Substitutions in an antibody Fv modelled against a Bradyrhizobium HxlR-type protein

The target is an HTH hxlR-type domain-containing protein from Bradyrhizobium.

Target sequence: MKPVCLEPRSAAVLARMVAADRPVSAMEIGRDSGLYPNGTSQTWAELGLSLAGPLLEHRLAFKAGRRPIQFDITERGRIAIALFRIIATRQFETAQRKEVVSS

Starting Fv, numbered sequentially along each chain: VH: DVQLQESGPGLVKPSQSLSLTCTVTGYSITSESHWNWIRQFPGNELEWMGYINGNGYTNYNPSLKSRISITRDTSKNQFFLQLNPVTTEDTATYYCARMHGINPGKTYWGQGTLVTVSA VL: DIKMTQSPSLMSASPGEKVTMTCSASSSVSMVYWYQQKPRSSPKPWIYLASFLFSGVPARFSGSGSGTSYSLTISSMEAEDAATYYCQQYYNRRATFGAGTKLEIK

The predicted pose of the binder on its target:
């Protein structure tokens, strides 16, 4: 399986889906993004649909078959966010070591 | 460092309730992660029982769903197992564990506590 | 429910031998962990995401696999590696463990 290049905004949505540990609505995705703090339920739902699009396209999330429509993380999405976090942690630790090493 | 410690009675009578406490230090149980109960039977078989997450949401092994409750006290940074009613088949070593959070490399188990269910 | 079948249930190896044990899932799983357990101790996290070693695990250990087939390999057996090894899957917010492979030193 080839790794998906995960954009930070998509990683943030996946991380929140892991933390919620249940299907989430478009309104919740938009509201919890923090990108539109003065929004309404409708504007948050619209933002959430926009944020969910790339996740659906890359099969990192799917539409849960419920009313209202909700989104849930796929197993591919769980692996993607886990790898994103592991790689980011290792890159940070490597950069810190390189800055300390100069004599 | 994260540490988990199980506590509770080591002997429970059949038909009564088993109650255990996991005390967590070094990390908040309200942060992102799953706070799990696992048990190991005398034949060494491991069974995942369920978890409570940082938001208080629970998920249980379907085989235990009618008997299990996992709760928490965030002010004491503790989470709890209740299993009711119990039979002698519930005799096991019970572990609490932090596992299956967003960072899978941050997994920690307690030392375990033996619970014997006997008349 | 997804069943995890470990094979063999019991094996022995001499010091220096390469050791491989397997874990098979009844359907595709996303996350596989391995634990090492010695008598009177809790299971110790050993491998996560099928192939990443936990901190402190010797480099002679490796893990591989995907989908339904996973393995743990010791490139050169050491006496301290004698233990029972459990695989554990995580899928759809639920977990199951294999029955374990007991590894003894010859």
């Amino acid at each position: 399986m080839k790794p998906v290049c995960l954009e930070p905004r998509s990683a943030a949505v996946l991380a929140r889906m892991v933390a919620a540990d249940r299907p989430v609505s478009a309104m919740e995705i938009g509201r919890d993004s923090g990108l539109y703090p003065n929004g309404t339920s409708q504007t948050w739902a619209e933002l959430g649909l926009s944020l969910a699009g790339p996740l659906l396209e890359h099969r990192l999330a799917f539409k849960a078959g419920r009313r209202p429509i909700q989104f849930d993380i796929t197993e591919r999405g769980r692996i993607a966010i886990a790898l994103f976090r592991i790689i980011a942690t290792r890159q940070f630790e490597t950069a810190q070591r390189k800055e300390v090493v100069s004599s | 460092d994260v540490q988990l410690q199980e506590s509770g009675p080591g002997l429970v009578k059949p038909s009564q309730s088993l109650s255990l406490t996991c005390t967590v230090t070094g990390y908040s149980i309200t942060s992102e992660s799953h706070w799990n109960w696992i048990r190991q039977f005398p034949g060494n078989e491991l069974e995942w029982m369920g978890y409570i997450n940082g938001n208080g949401y629970t998920n249980y092994n379907p085989s235990l769903k009618s008997r299990i409750s996992i709760t928490r006290d965030t002010s004491k940074n503790q989470f709890f197992l209740q299993l009711n009613p119990v039979t002698t088949e519930d005799t096991a070593t019970y572990y609490c564990a932090r596992m299956h959070g967003i960072n899978p490399g941050k997994t920690y188990w307690g030392q375990g506590t033996l619970v014997t269910v006997s008349a | 429910d997804i069943k995890m079948t470990q094979s063999p249930s019991l094996m022995s190896a001499s010091p220096g031998e390469k050791v491989t044990m397997t874990c098979s899932a009844s359907s595709s799983v996303s996350m596989v962990y391995w634990y090492q357990q010695k008598p009177r101790s809790s299971p110790k996290p050993w491998i996560y995401l099928a192939s990443f070693l936990f901190s402190g695990v010797p480099a002679r250990f490796s893990g591989s696999g995907s989908g339904t087939s996973y393995s743990l390999t010791i490139s050169s057996m050491e006496a301290e590696d004698a233990a029972t090894y459990y695989c554990q899957q995580y899928y759809n917010r639920r977990a199951t463990f294999g029955a374990g492979t007991k590894l003894e030193i010859k």

All structures and binding outcomes described here are computational predictions rather than measurements.

The first variant combines heavy-chain Y57R with light-chain F52Y. Originally, Y57 rests against target D21, and F52 against target L83 and R90. The variant is predicted to bind more tightly than the starting design and becomes the baseline. R57 lies against target R22 despite their like charges, while Y52 adds target I86. Broader coverage of the helix may help, but neither substitution is tested alone.

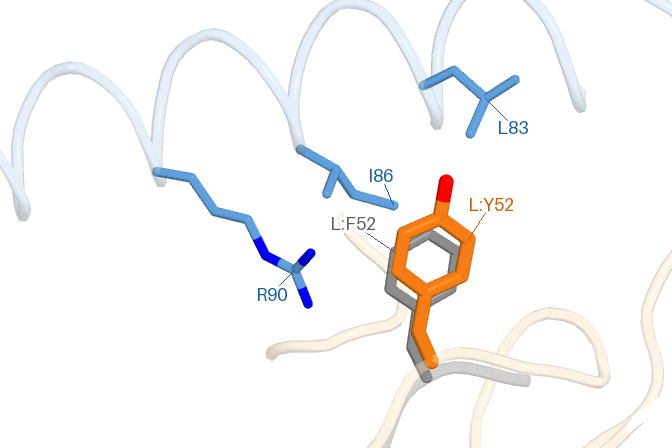
Light-chain F52Y with target L83, I86 and R90, showing the old side chain in gray, the new in orange and the target residues in blue. Here and below, any dashes link polar atoms that lie close in one sampled model; the text counts only contacts that most of the models share.

Heavy-chain T107V alters a CDR-H3 residue that has no persistent target contact. It is a predicted improvement on the baseline and is retained. Valine also stays clear of the target, but heavy-chain H34 recovers a hydrogen bond to target D21, suggesting an indirect effect on how the loops sit.

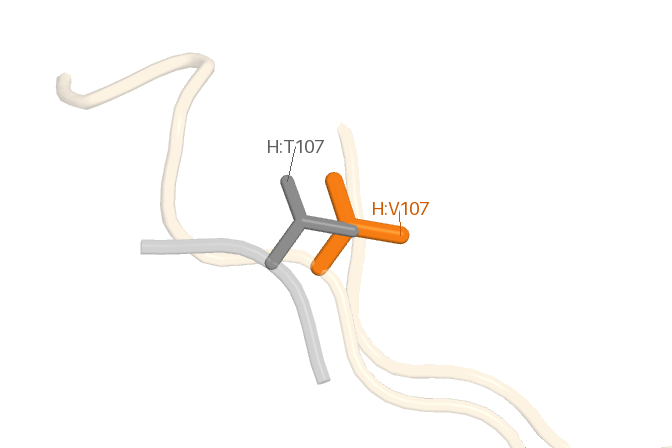
Heavy-chain T107V, with no target residue near enough to show.

Heavy-chain I102V is paired with light-chain R93T. I102 contacts target A15, V18 and R85, while R93 forms salt bridges with target D21 and D72 and hydrogen-bonds to the D21 backbone. The change greatly hurts predicted binding and is discarded. V102 keeps those contacts and adds target I81, whereas T93 only grazes target D21 and R78. The lost salt bridges are the likelier cause.

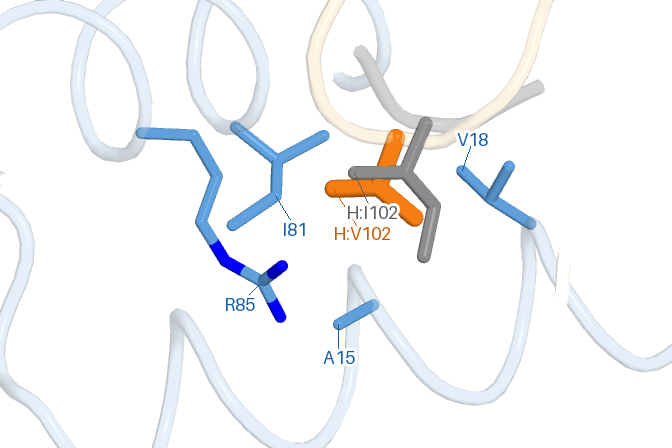
Heavy-chain I102V with target A15, V18, I81 and R85.

Heavy-chain Y51P replaces a CDR-H2 tyrosine that lies against target D21 and hydrogen-bonds to it. The substitution weakens the modelled interaction and is not kept. Proline makes no lasting contact, and light-chain R93 loses its hydrogen bond to the D21 backbone. Removing the hydroxyl and constraining the binder backbone may both disturb this polar site.

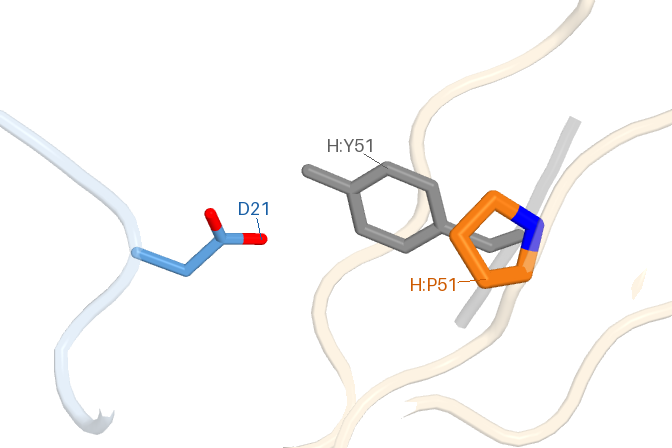
Heavy-chain Y51P with target D21.

Heavy-chain E32Y and light-chain Y91S alter residues that contact target A19 and E75, respectively. The variant shows poorer predicted binding, so the baseline stands. Y32 still meets A19, but S91 scarcely reaches E75, and light-chain Y90 loses contact with target R78. Reduced packing by CDR-L3 is a plausible cause.

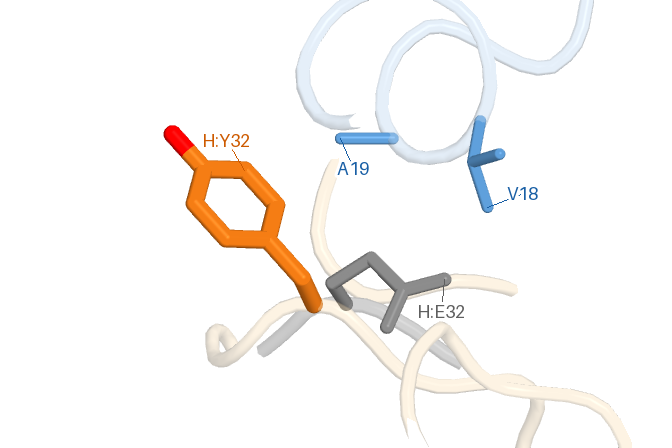
Heavy-chain E32Y with target V18 and A19.

Light-chain S30I replaces a CDR-L1 serine lying against target E75 and I79. This variant is predicted to bind less tightly than the baseline and is dropped. Isoleucine retains only the I79 contact, suggesting that a bulky nonpolar group fits poorly beside the charged glutamate.

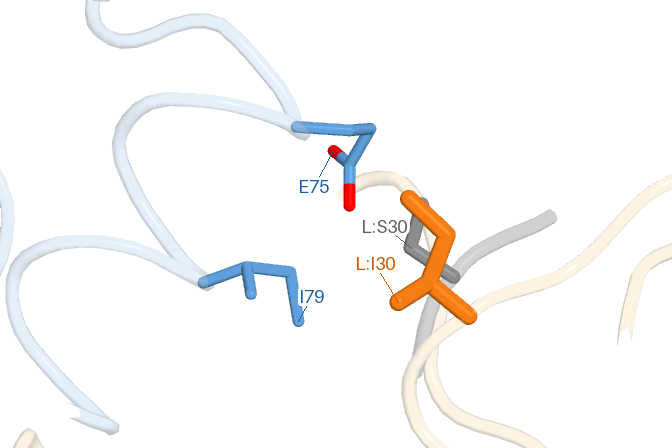
Light-chain S30I with target E75 and I79.

Heavy-chain H100Q changes a CDR-H3 histidine in marginal contact with target R78. The computed result is a regression, and histidine stays. Glutamine does not engage the target, and heavy-chain I102 loses contact with target V18. The histidine may therefore help position the loop.

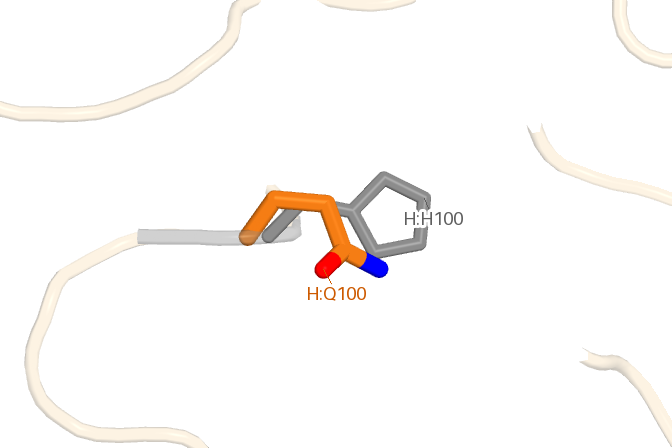
Heavy-chain H100Q, with no target residue within drawing range.

Heavy-chain G101N is combined with light-chain N92F. G101 has no stable target contact, and N92 brushes target E75. The change is predicted to hurt binding and is set aside. N101 gains contact with target V18, F92 remains at the edge of E75, and light-chain Y90 loses target R78. These mixed shifts do not clearly explain the result.

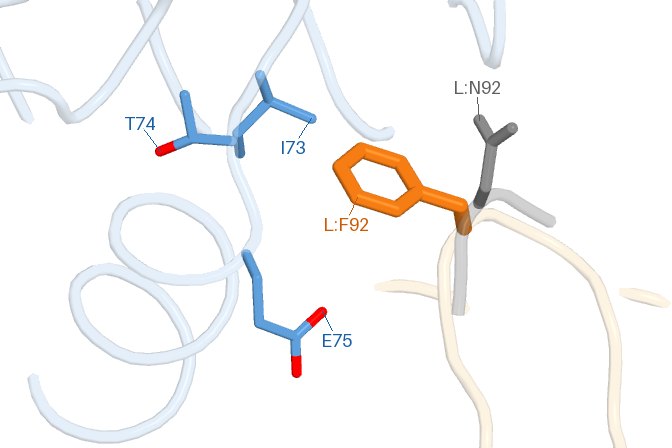
Light-chain N92F with target I73, T74 and E75.

Heavy-chain H34S accompanies light-chain Y52N. H34 hydrogen-bonds to target D21, and Y52 rests against target L83 and R90. Together the substitutions weaken the modelled interaction, and neither is kept. S34 no longer reaches D21, while N52 trades the ring's packing for a hydrogen bond to R90. This bond and others gained elsewhere apparently fail to offset the losses.

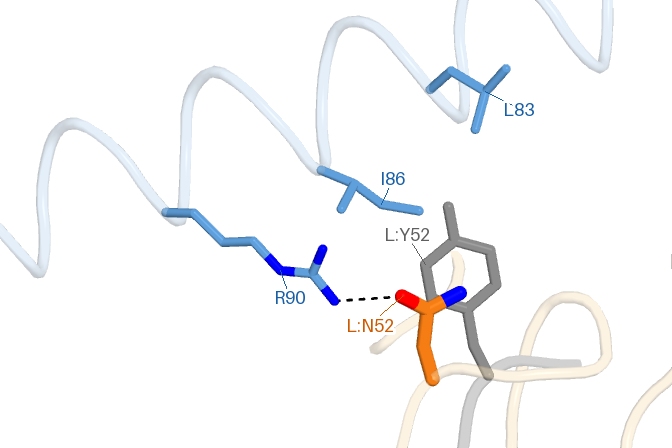
Light-chain Y52N with target L83, I86 and R90.

Light-chain M31H and R93Y replace a methionine contacting target I79 and the arginine bridging target D21 and D72. The variant shows far poorer predicted binding and is discarded. The complex cannot be modelled reliably, so its contacts are unknown. As with R93T, losing the positive charge beside two aspartates may contribute.

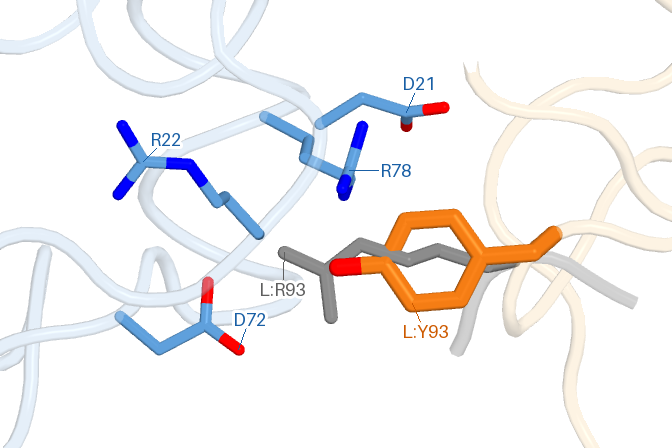
Light-chain R93Y with target D21, R22, D72 and R78.

Heavy-chain P104V is paired with light-chain S30G. P104 contacts target A82 and I86, and S30 contacts target E75 and I79. The variant is predicted to bind more tightly and becomes the baseline. Both positions make less contact: V104 keeps only A82, and G30 just skims E75 and I79. However, heavy-chain N103 gains a hydrogen bond to target R85, while light-chain L49 and Y52 pick up target L83 and I86, respectively. Greater backbone freedom may let the loops settle against the helix, although the substitutions' separate effects are unknown.

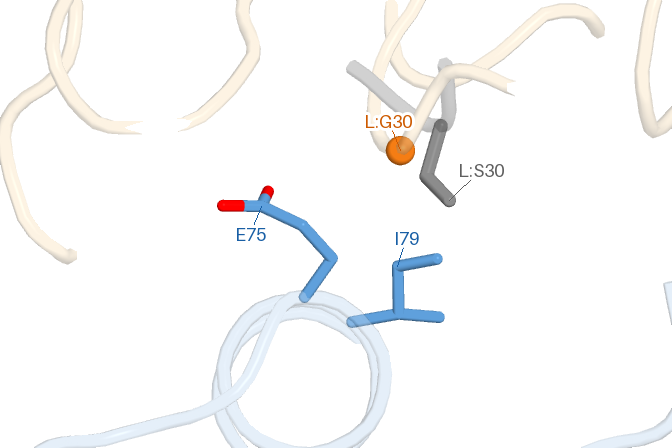
Light-chain S30G with target E75 and I79.

Heavy-chain G54S and N103D alter a CDR-H2 glycine without lasting contacts and the asparagine bonded to target R85. The prediction is essentially no change from the baseline, which is retained. S54 grazes target A19 and D103 forms a salt bridge with R85, while heavy-chain H34 loses its bond to target D21. The cost of desolvating the new charge may cancel its benefit.

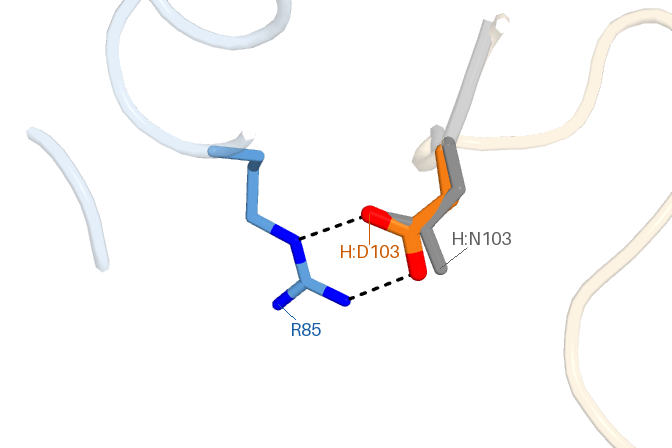
Heavy-chain N103D with target R85.

Heavy-chain Y51L and light-chain Y52I replace two tyrosines, the first hydrogen-bonded to target D21 and the second lying across target L83, I86 and R90. The change severely hurts predicted binding and is rejected. L51 has only faint contact with D21, as does I52 with I86 and R90, and light-chain L49 loses L83. These aliphatic residues probably cannot stand in for the hydroxyl at one site or the broad ring at the other.

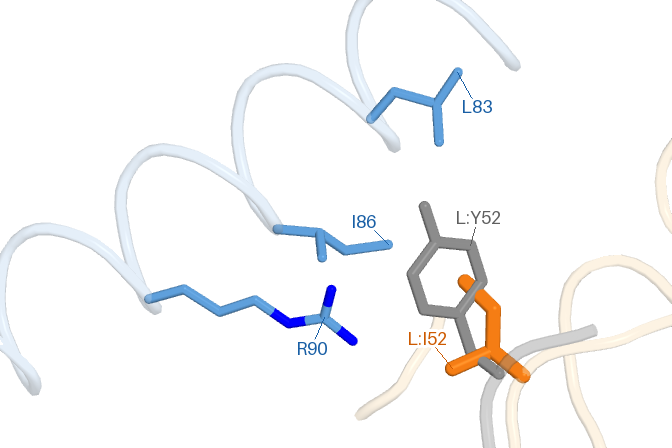
Light-chain Y52I with target L83, I86 and R90.

Light-chain Y48E changes a framework tyrosine that sits against target I86. It greatly weakens the modelled interaction, so tyrosine is kept. Glutamate still contacts I86, but places a charge against a hydrophobic side chain, which is likely to be costly. Hydrogen bonds around target D21 also rearrange, with heavy-chain H34 dropping out and heavy-chain R57 and N59 joining.

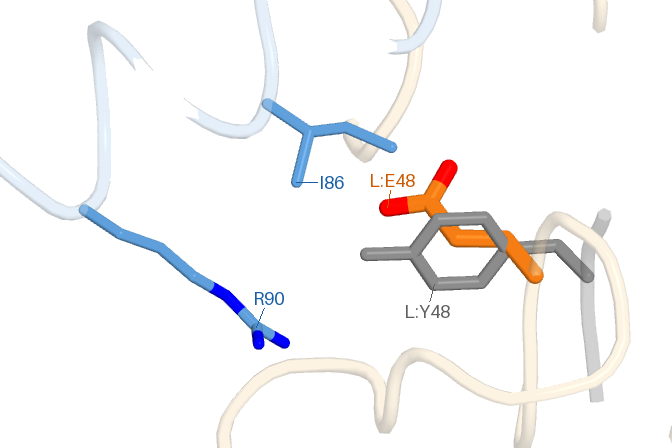
Light-chain Y48E with target I86 and R90.

Heavy-chain I102W is combined with light-chain Y52V. I102 nestles among target A15, V18, I81 and R85, and Y52 covers target L83, I86 and R90. The variant shows much poorer predicted binding and is dropped. W102 retains only A15 and R85, V52 disengages, and heavy-chain N103 and V104 lose their contacts. Tryptophan may be too large for its site and valine too short for its own.

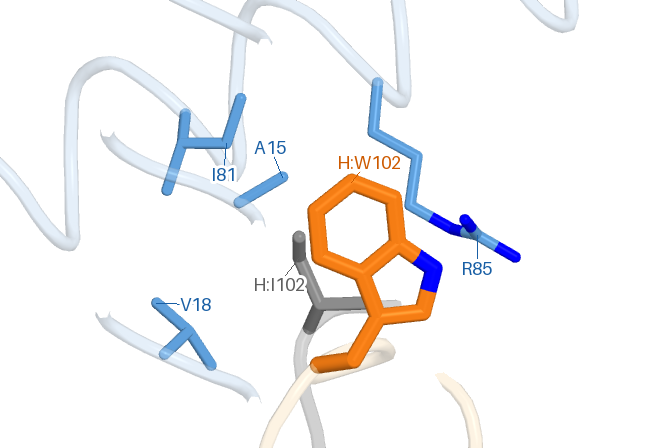
Heavy-chain I102W with target A15, V18, I81 and R85.

Light-chain Y91R and R93K replace the tyrosine against target E75 and the arginine paired with target D21 and D72. The variant is predicted to bind about as tightly as the baseline and is not adopted. R91 maintains the E75 contact, and K93 keeps a salt bridge with D21 but not D72. Set beside the threonine and tyrosine variants, this suggests that positive charge matters more at light-chain position 93 than arginine itself.

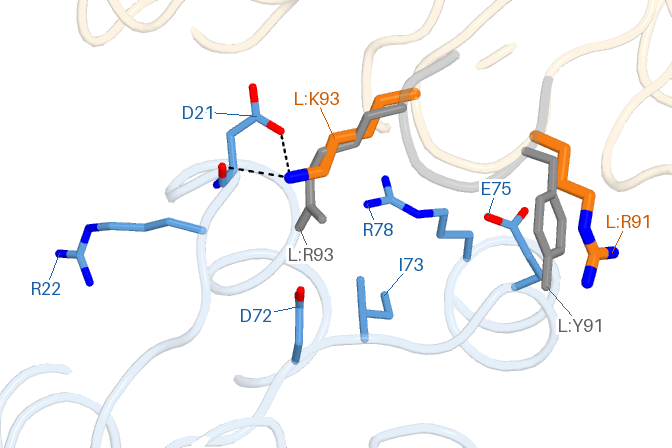
Light-chain Y91R and R93K with target D21, R22, D72, I73, E75 and R78.

The best design overall carries heavy-chain Y57R, P104V and T107V with light-chain S30G and F52Y. It is predicted to bind far better than the starting Fv, and its interface is modelled with moderate confidence.

Final Fv: VH: DVQLQESGPGLVKPSQSLSLTCTVTGYSITSESHWNWIRQFPGNELEWMGYINGNGRTNYNPSLKSRISITRDTSKNQFFLQLNPVTTEDTATYYCARMHGINVGKVYWGQGTLVTVSA VL: DIKMTQSPSLMSASPGEKVTMTCSASSSVGMVYWYQQKPRSSPKPWIYLASYLFSGVPARFSGSGSGTSYSLTISSMEAEDAATYYCQQYYNRRATFGAGTKLEIK

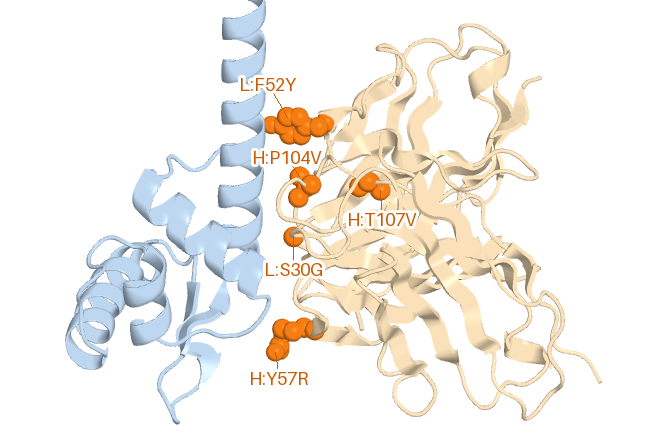
The final complex, with the target in pale blue, the binder in pale orange and side chains that differ from the start as orange spheres.

The predictions favor a binder that surrounds target D21 with polar groups. Heavy-chain H34, Y51 and N53 supply hydrogen bonds, and light-chain position 93 supplies a positive charge, with arginine also reaching target D72. On the target's helices they favor well-fitted hydrophobic side chains: a medium-sized one such as isoleucine at heavy-chain 102, and aromatic rings at light-chain 48 and 52 over target L83, I86 and R90. Nearby, they favor a small residue at light-chain 30, histidine at heavy-chain 100 and valine at heavy-chain 104 and 107.

The changes to avoid, on these predictions, are removing the charge or hydrogen-bond donors facing target D21, placing an acid against target I86, replacing the ring at light-chain 52 with a smaller side chain, and adding bulk at light-chain 30 or heavy-chain 102. The evidence is most direct for heavy-chain 51, 100 and 107 and light-chain 30 and 48, each of which is substituted alone. The other preferences are inferred from paired substitutions and modelled contacts.